Designing a nanobody against a stress responsive A/B barrel domain

The target was a stress responsive A/B barrel domain from Cyclonatronum. Its site centred on a strand running from Gln41 to Phe44, neighbouring strand residues Met5, Leu7, Leu67 and Val104, and a helix and loop spanning Asn34 to Val40.

Target sequence: MKQSMILHSVYFYFKTDTPEEIFEQQRERIFELNNQLSVVQLTFAGPPAGIERDVVDNSYGMSLHMLFQDEADLNTYQQHELHQKFVADFKPYWTSIKVYDTSV

Starting nanobody: QVQLQESGGGLVQAGGSLRLSCAASGNISTVGFYGWYRQAPGKEREFVAGIYGEQTNYADSVKGRFTISRDNAKNTVYLQMNSLKPEDTAVYYCAAVDFVKLKSYWGQGTQVTVSS

The predicted pose of the binder on its target:
Amino acid sequence: MKQSMILHSVYFYFKTDTPEEIFEQQRERIFELNNQLSVVQLTFAGPPAGIERDVVDNSYGMSLHMLFQDEADLNTYQQHELHQKFVADFKPYWTSIKVYDTSV
Amino acid sequence: QVQLQESGGGLVQAGGSLRLSCAASGNISTVGFYGWYRQAPGKEREFVAGIYGEQTNYADSVKGRFTISRDNAKNTVYLQMNSLKPEDTAVYYCAAVDFVKLKSYWGQGTQVTVSS
Repeated sequence: MKQSMILHSVYFYFKTDTPEEIFEQQRERIFELNNQLSVVQLTFAGPPAGIERDVVDNSYGMSLHMLFQDEADLNTYQQHELHQKFVADFKPYWTSIKVYDTSV
Repeated sequence: QVQLQESGGGLVQAGGSLRLSCAASGNISTVGFYGWYRQAPGKEREFVAGIYGEQTNYADSVKGRFTISRDNAKNTVYLQMNSLKPEDTAVYYCAAVDFVKLKSYWGQGTQVTVSS
């Protein structure tokens, strides 16, 4: 039986006066999570491309995209102490996040 | 639409090396990610190594010993396994993900047995 993987996408919306170095630090920490947590199979992270079209949301400050073998591995990532520390360190800079989990 | 065939498994002494191959065929033009996974008897299948473009990722237990690579001309992904340990004994599976079609595909597996 085939097993669907999960592409986990998170869009972070930042407070207006967030220091610019916070974006760089958050991106580095996302790739550190990738390197330290073997359940993360693939990671992309970066700012909006800035394409100007009516349907394009350029108001987030950063997205991440991670591939997981299944929901159990996604749960392992979300419950991991390194992920919890990542959230604790950067959540003070966020106004909201949006999460999209795509079955692949 | 996509077929994956693993080969290169077998019996090897601890400390030895094996190279696994995963030949991909079918409608593979939009496949972007390939990964190796393994499952020992009575255990959950676990991620071993993955490749997307130039990005590679490895499970902690294999870092420094295993290397994933891809030969695009042959549509084949490899797992070079060095310094093998009995704990590496498992059935190894290749998987592919097509992010355009939003589908993943799995091979049938190849047995690797590492004896001490």

Numbering is sequential along each chain, with no antibody scheme. All structures and binding outcomes were computational estimates, and none was measured.

Initially, the binder's Phe33 (CDR1), Tyr52 (CDR2) and Phe99 (CDR3) gathered around target Leu42, while framework residues Tyr37, Arg45, Phe47 and Trp106 met target Gln3, Met5, Gln41 and Gln69. Each design changed the binder and was compared with the template, the best design up to that point.

The F33W/L102V/S104A design had a lower estimated affinity than the template. Binder Phe33 had rested against target Gln41, Leu42 and Leu67. In CDR3, Leu102 had covered target Thr102 and Val104, and Ser104 had hydrogen-bonded to the backbone of target Gln3 and Val104. Alanine lacks serine's hydroxyl, but no reliable complex was predicted, so the cause stayed uncertain.

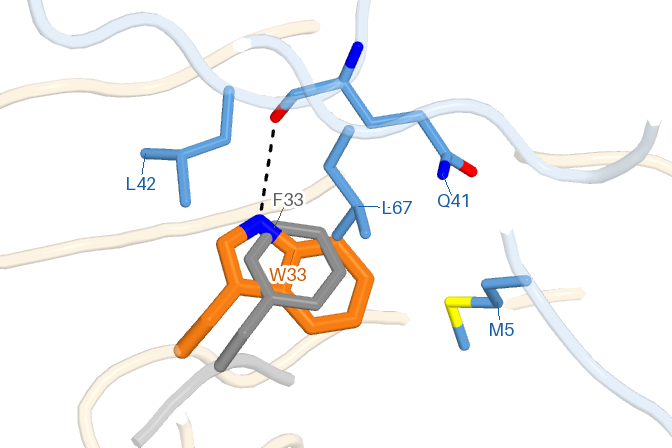
F33W beside target Met5, Gln41, Leu42 and Leu67, with the old side chain gray, the new one orange and target residues blue. Here and below, any dashes link polar atoms that lie close in one sampled model; a bond that most other predictions lack is treated as absent in the text.

For F33L/Y52W, the predicted verdict on binding was unfavorable. The binder's Phe33 and Tyr52 had both lain against target Leu42, with Tyr52 also reaching Phe44. Shrinking one and enlarging the other may have spoiled the fit, though the variant could not be placed with confidence.

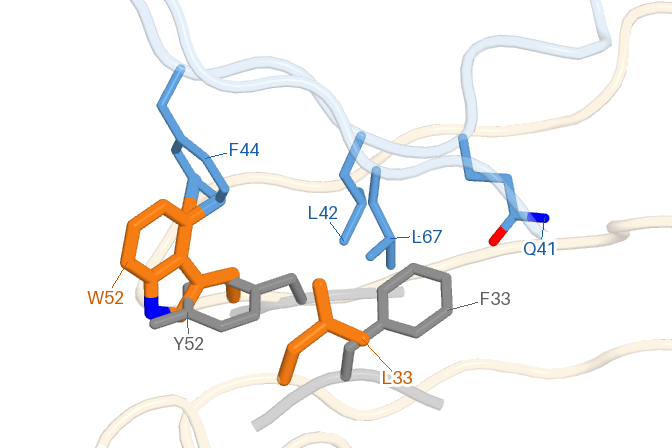
F33L/Y52W beside target Gln41, Leu42, Phe44 and Leu67.

According to the prediction, A59R/K103I made the binder better at holding the target. Position 59 in CDR2 only grazed target Ser38 before and after, as did position 103 in CDR3 with target Val104. Binder Ser104 even lost its packing against target Met5, so the contacts did not explain the gain. This design became the template.

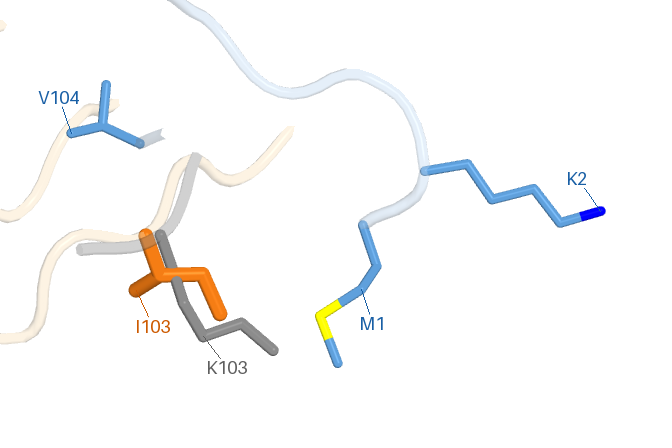
K103I beside target Met1, Lys2 and Val104.

With N57K/K101R, modelled binding improved greatly. In CDR2, Asn57 had hydrogen-bonded to target Asn34 and the Gln41 backbone. Lys57 instead bonded to the backbone of target Asn34, Leu37 and Val40, while still lying against Gln41. Carbonyl oxygens at the end of a helix often welcome a positive amine, which plausibly helped here. Position 101 in CDR3 made no lasting contact either way, although its contribution was not tested separately. Binder Ser104 regained target Met5, and binder Gln55 lost its hold on Leu42 and Thr43. Both changes were carried forward.

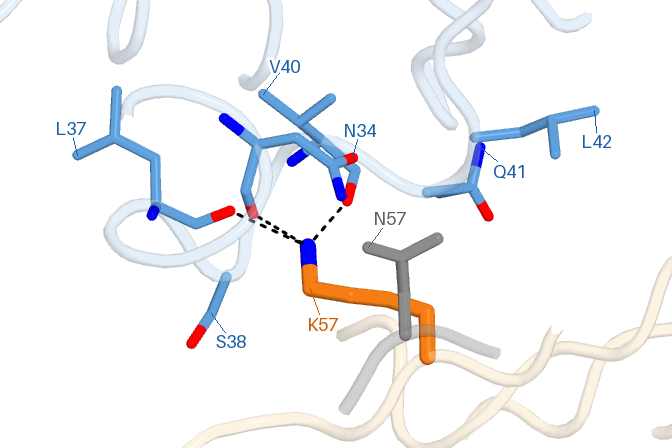
N57K beside target Asn34, Leu37, Ser38, Val40, Gln41 and Leu42.

S29G/Q55R/R59H was predicted to strengthen binding. Where the binder's Gln55 in CDR2 had only skimmed the target, Arg55 hydrogen-bonded to the Thr43 backbone and lay against Phe44. Arginine's length and flat, hydrogen-donating tip may suit a strand edge beside an aromatic ring. His59 rested on target Ser38, as Arg59 had come to do, and position 29 in CDR1 remained without stable contact. All three changes entered the template and shared the credit.

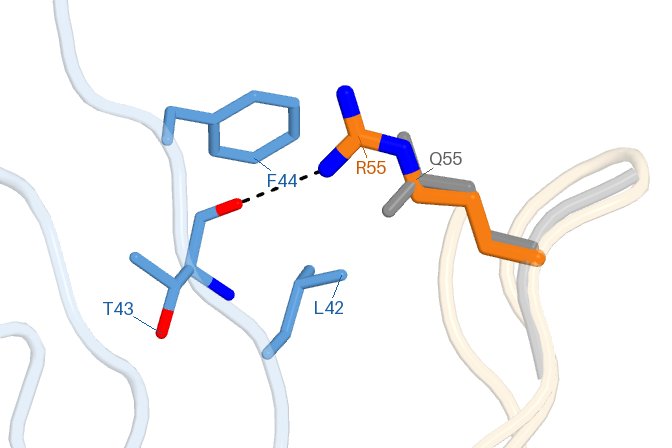
Q55R beside target Leu42, Thr43 and Phe44.

H59T/V97H appeared, in the calculation, to compromise binding severely. Binder His59 had contacted target Ser38, and Val97 in CDR3 had contacted Met5. A larger, polar histidine might sit badly against that methionine, but there was no dependable structure to check.

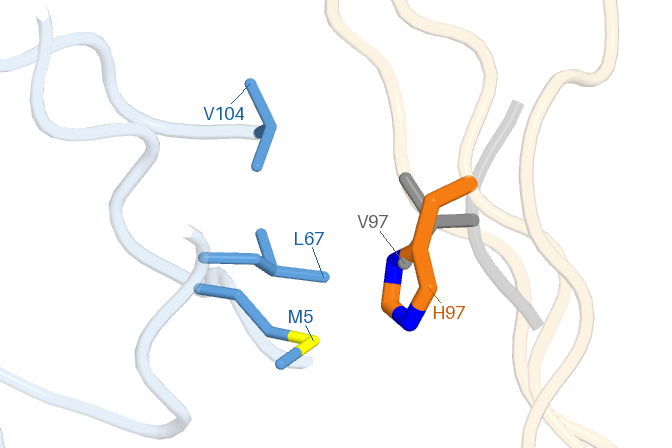
V97H beside target Met5, Leu67 and Val104.

The affinity of G32S/F33W was estimated to be lower than the template's. Position 32 in CDR1 formed no persistent contact as either residue. Trp33 kept the phenylalanine's partners and added target Met5, but binder Arg55 left target Phe44 and binder Leu102 left target Val104. The larger ring may have gained local contact at the expense of the fit elsewhere.

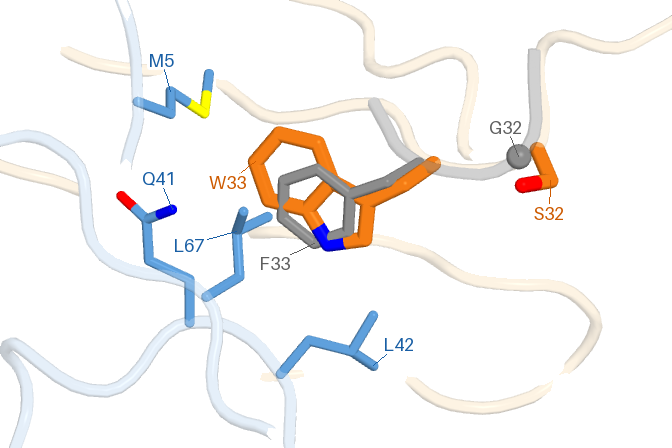
G32S/F33W beside target Met5, Gln41, Leu42 and Leu67.

Y52T/K57E/V97I received a strongly unfavorable binding prediction. It removed the binder ring that covered target Leu42 and Phe44, enlarged the side chain against Met5, and reversed the charge facing the backbone of Asn34, Leu37 and Val40. Glutamate would be expected to repel carbonyl oxygens, but no trustworthy pose emerged and the changes could not be separated.

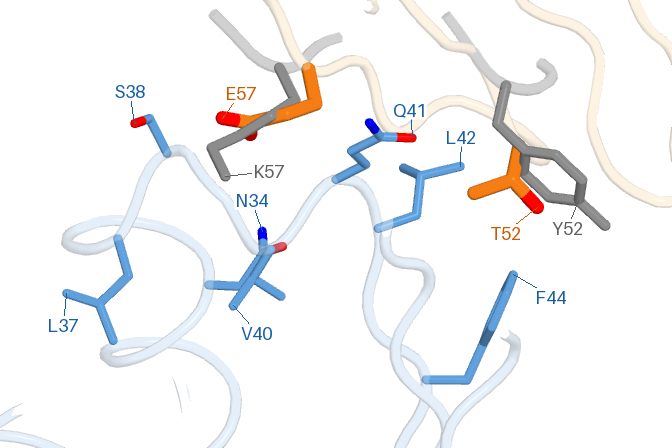
Y52T/K57E beside target Asn34, Leu37, Ser38, Val40, Gln41, Leu42 and Phe44.

According to the model, K57R/S104L made the binder far worse at holding the target. The complex was too uncertain to reveal new contacts. Arginine kept the charge of binder Lys57, but its broad tip may not have fitted the target's loop. Alternatively, leucine may have been responsible, since it lacks the hydroxyl that binder Ser104 offered to the target backbone.

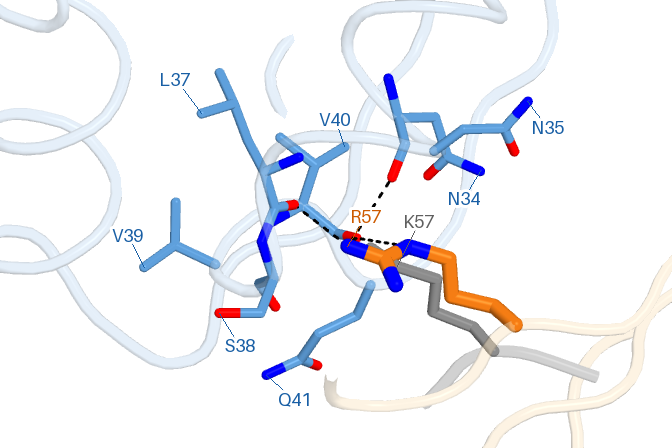
K57R beside target Asn34, Asn35, Leu37, Ser38, Val39, Val40 and Gln41.

With K57H/L102M, predicted binding deteriorated sharply. Binder His57 kept hydrogen bonds to the backbone of target Asn34 and Val40 and packed against Asn34 and Gln41, but lost Leu37. Histidine is shorter and usually neutral, so it may have been a poor substitute for lysine. Binder Met102 also traded target Val104 for Leu7 and Thr102, which could have contributed.

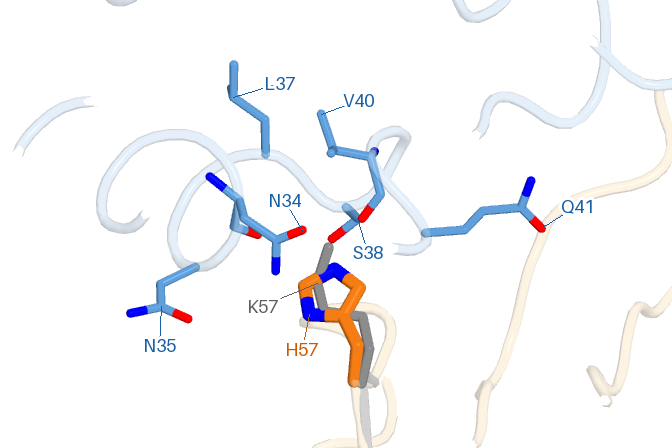
K57H beside target Asn34, Asn35, Leu37, Ser38, Val40 and Gln41.

F33V/S104T was predicted to weaken binding greatly. The small Val33 kept only target Leu42, and binder Thr104 touched target Val104 without serine's backbone bonds or its contact with Met5. The binder shifted, with Tyr37 and Arg45 losing target Gln69. Binder Arg55 met target Phe31 but also approached the like charge of Arg27. The changes seem to have unsettled the whole interface.

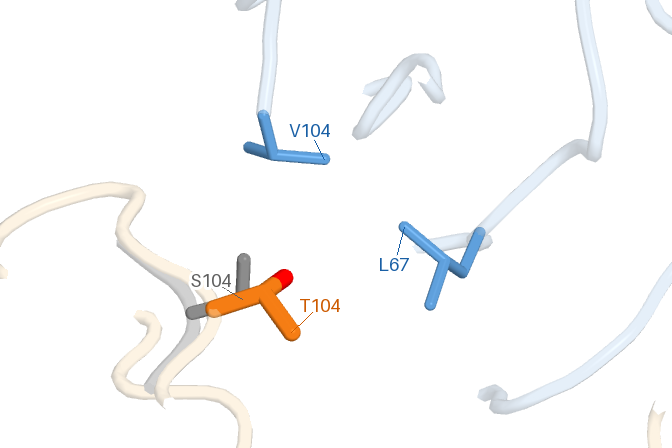
S104T beside target Leu67 and Val104, with the old binder laid onto the new pose.

In the computation, R55Y/A95L appeared to damage binding badly. Tyrosine replaced the binder arginine that engaged target Thr43 and Phe44, and leucine added bulk at the base of CDR3, where Ala95 had just brushed target Met5. Crowding was possible at either place, but no convincing complex was obtained.

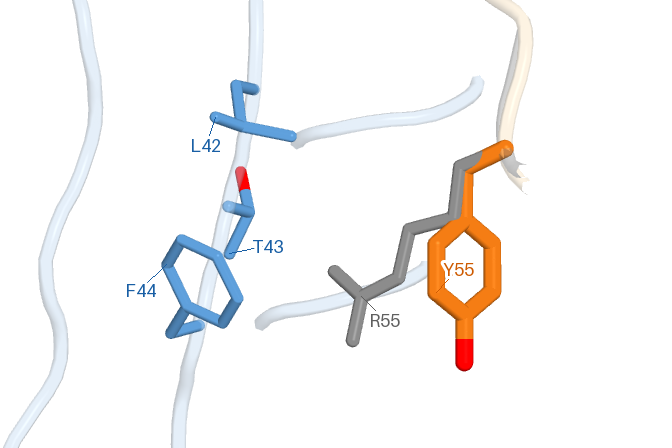
R55Y beside target Leu42, Thr43 and Phe44, with the variant laid onto the earlier design's pose.

The estimated affinity of H59T/S104P was far below the template's, and its placement was unreliable. Proline has neither a hydroxyl nor a backbone NH, so it could hardly reproduce binder Ser104's bonds to target Gln3 and Val104. However, H59T also removed the ring against target Ser38 and had already appeared in a poor design, so proline could not take all the blame.

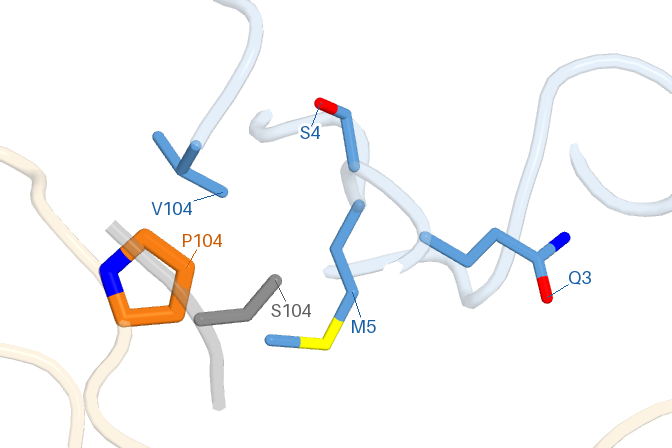
S104P beside target Gln3, Ser4, Met5 and Val104.

For F33M/S104T, the computed verdict on binding was very unfavorable. Binder Met33 kept target Leu42 and Leu67 but lost Gln41. Binder Thr104 bonded to the target Val104 backbone but lost Gln3 and Met5. Binder Tyr37 and Arg55 also let go of target Gln69 and Phe44, respectively, and new contacts elsewhere did not compensate. Even chemically similar replacements apparently missed the shape needed.

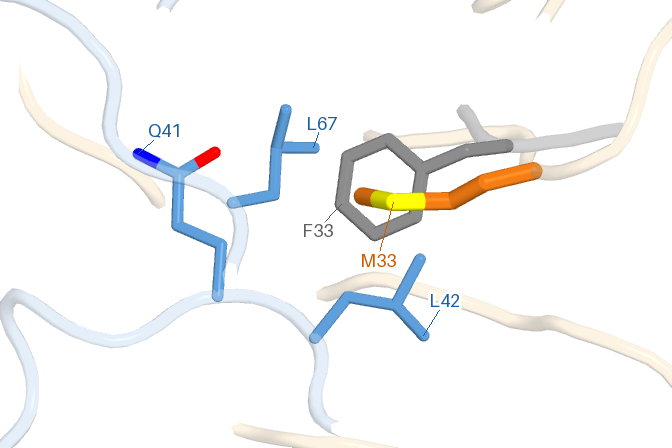
F33M beside target Gln41, Leu42 and Leu67.

R55Q/H59A/I103S was predicted to leave the binder much worse at holding the target. Binder Gln55 gave up arginine's backbone bond to target Thr43 and its packing on Phe44, while Ala59 scarcely reached Ser38. Binder Ser103, like the isoleucine, was only marginally in contact with target Val104. Added packing by binder Val97 and Phe99, on target Val104 and Leu7 respectively, did not offset the changes.

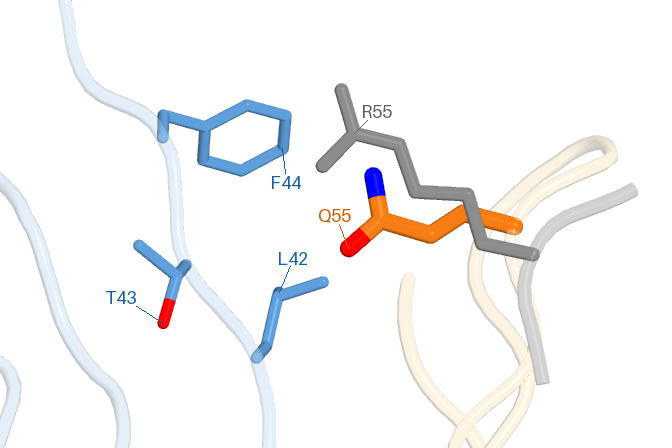
R55Q beside target Leu42, Thr43 and Phe44.

With H59A/I103S, modelled binding also deteriorated greatly. Binder Arg55 was retained, so its removal was not required for a large loss. The only clear contact change was the weakened packing of position 59 on target Ser38. Binder Ile103 might have supported the shape of CDR3, but the contacts did not show this.

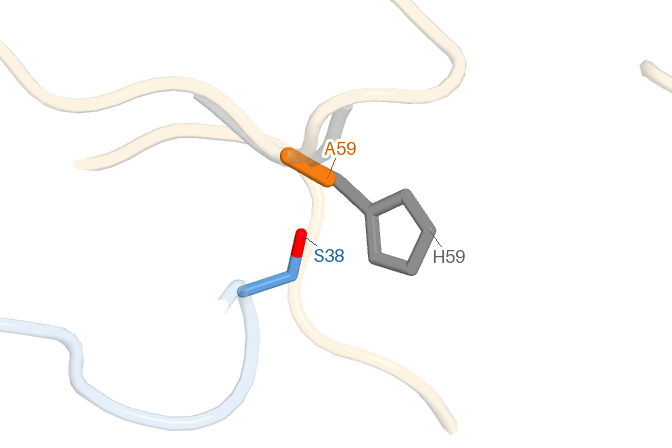
H59A beside target Ser38.

F33W/R55Q/I103S was calculated to weaken binding greatly. Binder Trp33 gained target Met5 but lost Gln41, binder Gln55 again fell short of Thr43 and Phe44, and binder Phe99 picked up Leu7. Ser103 still only grazed target Val104. I103S had now appeared in three much poorer designs, making it a suspect, although it was never tested alone.

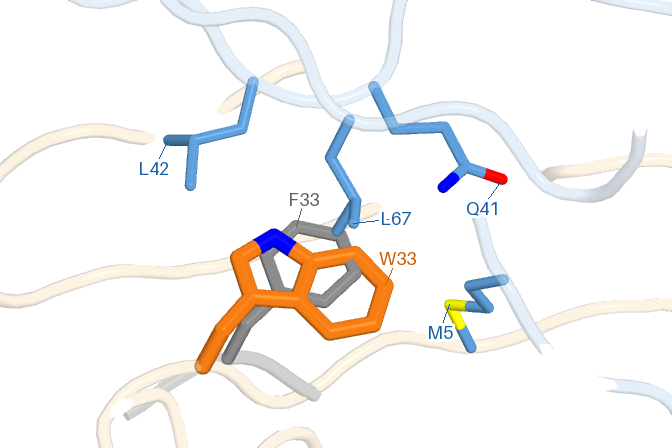
F33W beside target Met5, Gln41, Leu42 and Leu67.

The best design overall was the template reached with S29G/Q55R/R59H. It differed from the start by S29G/Q55R/N57K/A59H/K101R/K103I, had a confidently modelled interface, and was predicted to bind far better.

Final nanobody: QVQLQESGGGLVQAGGSLRLSCAASGNIGTVGFYGWYRQAPGKEREFVAGIYGERTKYHDSVKGRFTISRDNAKNTVYLQMNSLKPEDTAVYYCAAVDFVRLISYWGQGTQVTVSS

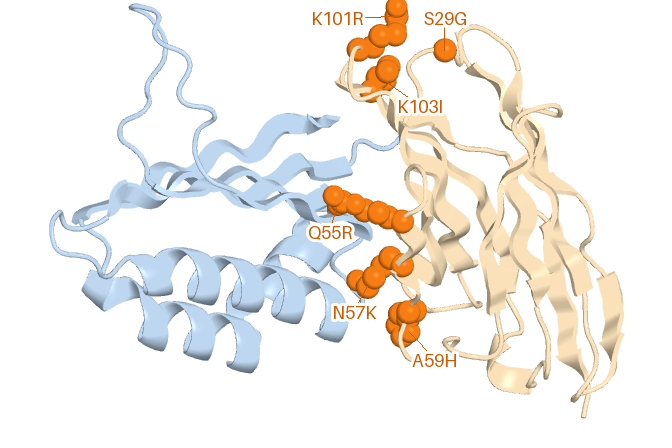
The final complex, with the target pale blue, the binder pale orange and side chains that differ from the start as orange spheres.

Because changes always came in groups, the preferences at single positions remained inferences. The predictions favored a closely fitted nonpolar core, with binder Phe33, Tyr52 and Phe99 around target Leu42, Phe44 and Leu67, Val97 on target Met5, and Leu102 on target Val104. The unchanged framework residues Tyr37, Arg45, Phe47 and Trp106 supported it through target Gln3, Met5, Gln41 and Gln69.

Around that core, the predictions favored hydrogen-bond donors facing the target's backbone: a slender, positive lysine at binder position 57 for Asn34, Leu37 and Val40, a long arginine at 55 for Thr43, and a small serine at 104 for Gln3 and Val104. They also favored keeping binder His59 against target Ser38, and Ile103 despite its slight contact. They disfavored designs that replaced Phe33, Lys57 or Ser104 even with similar residues, shortened positions 55, 59 or 103, or added bulk near target Met5.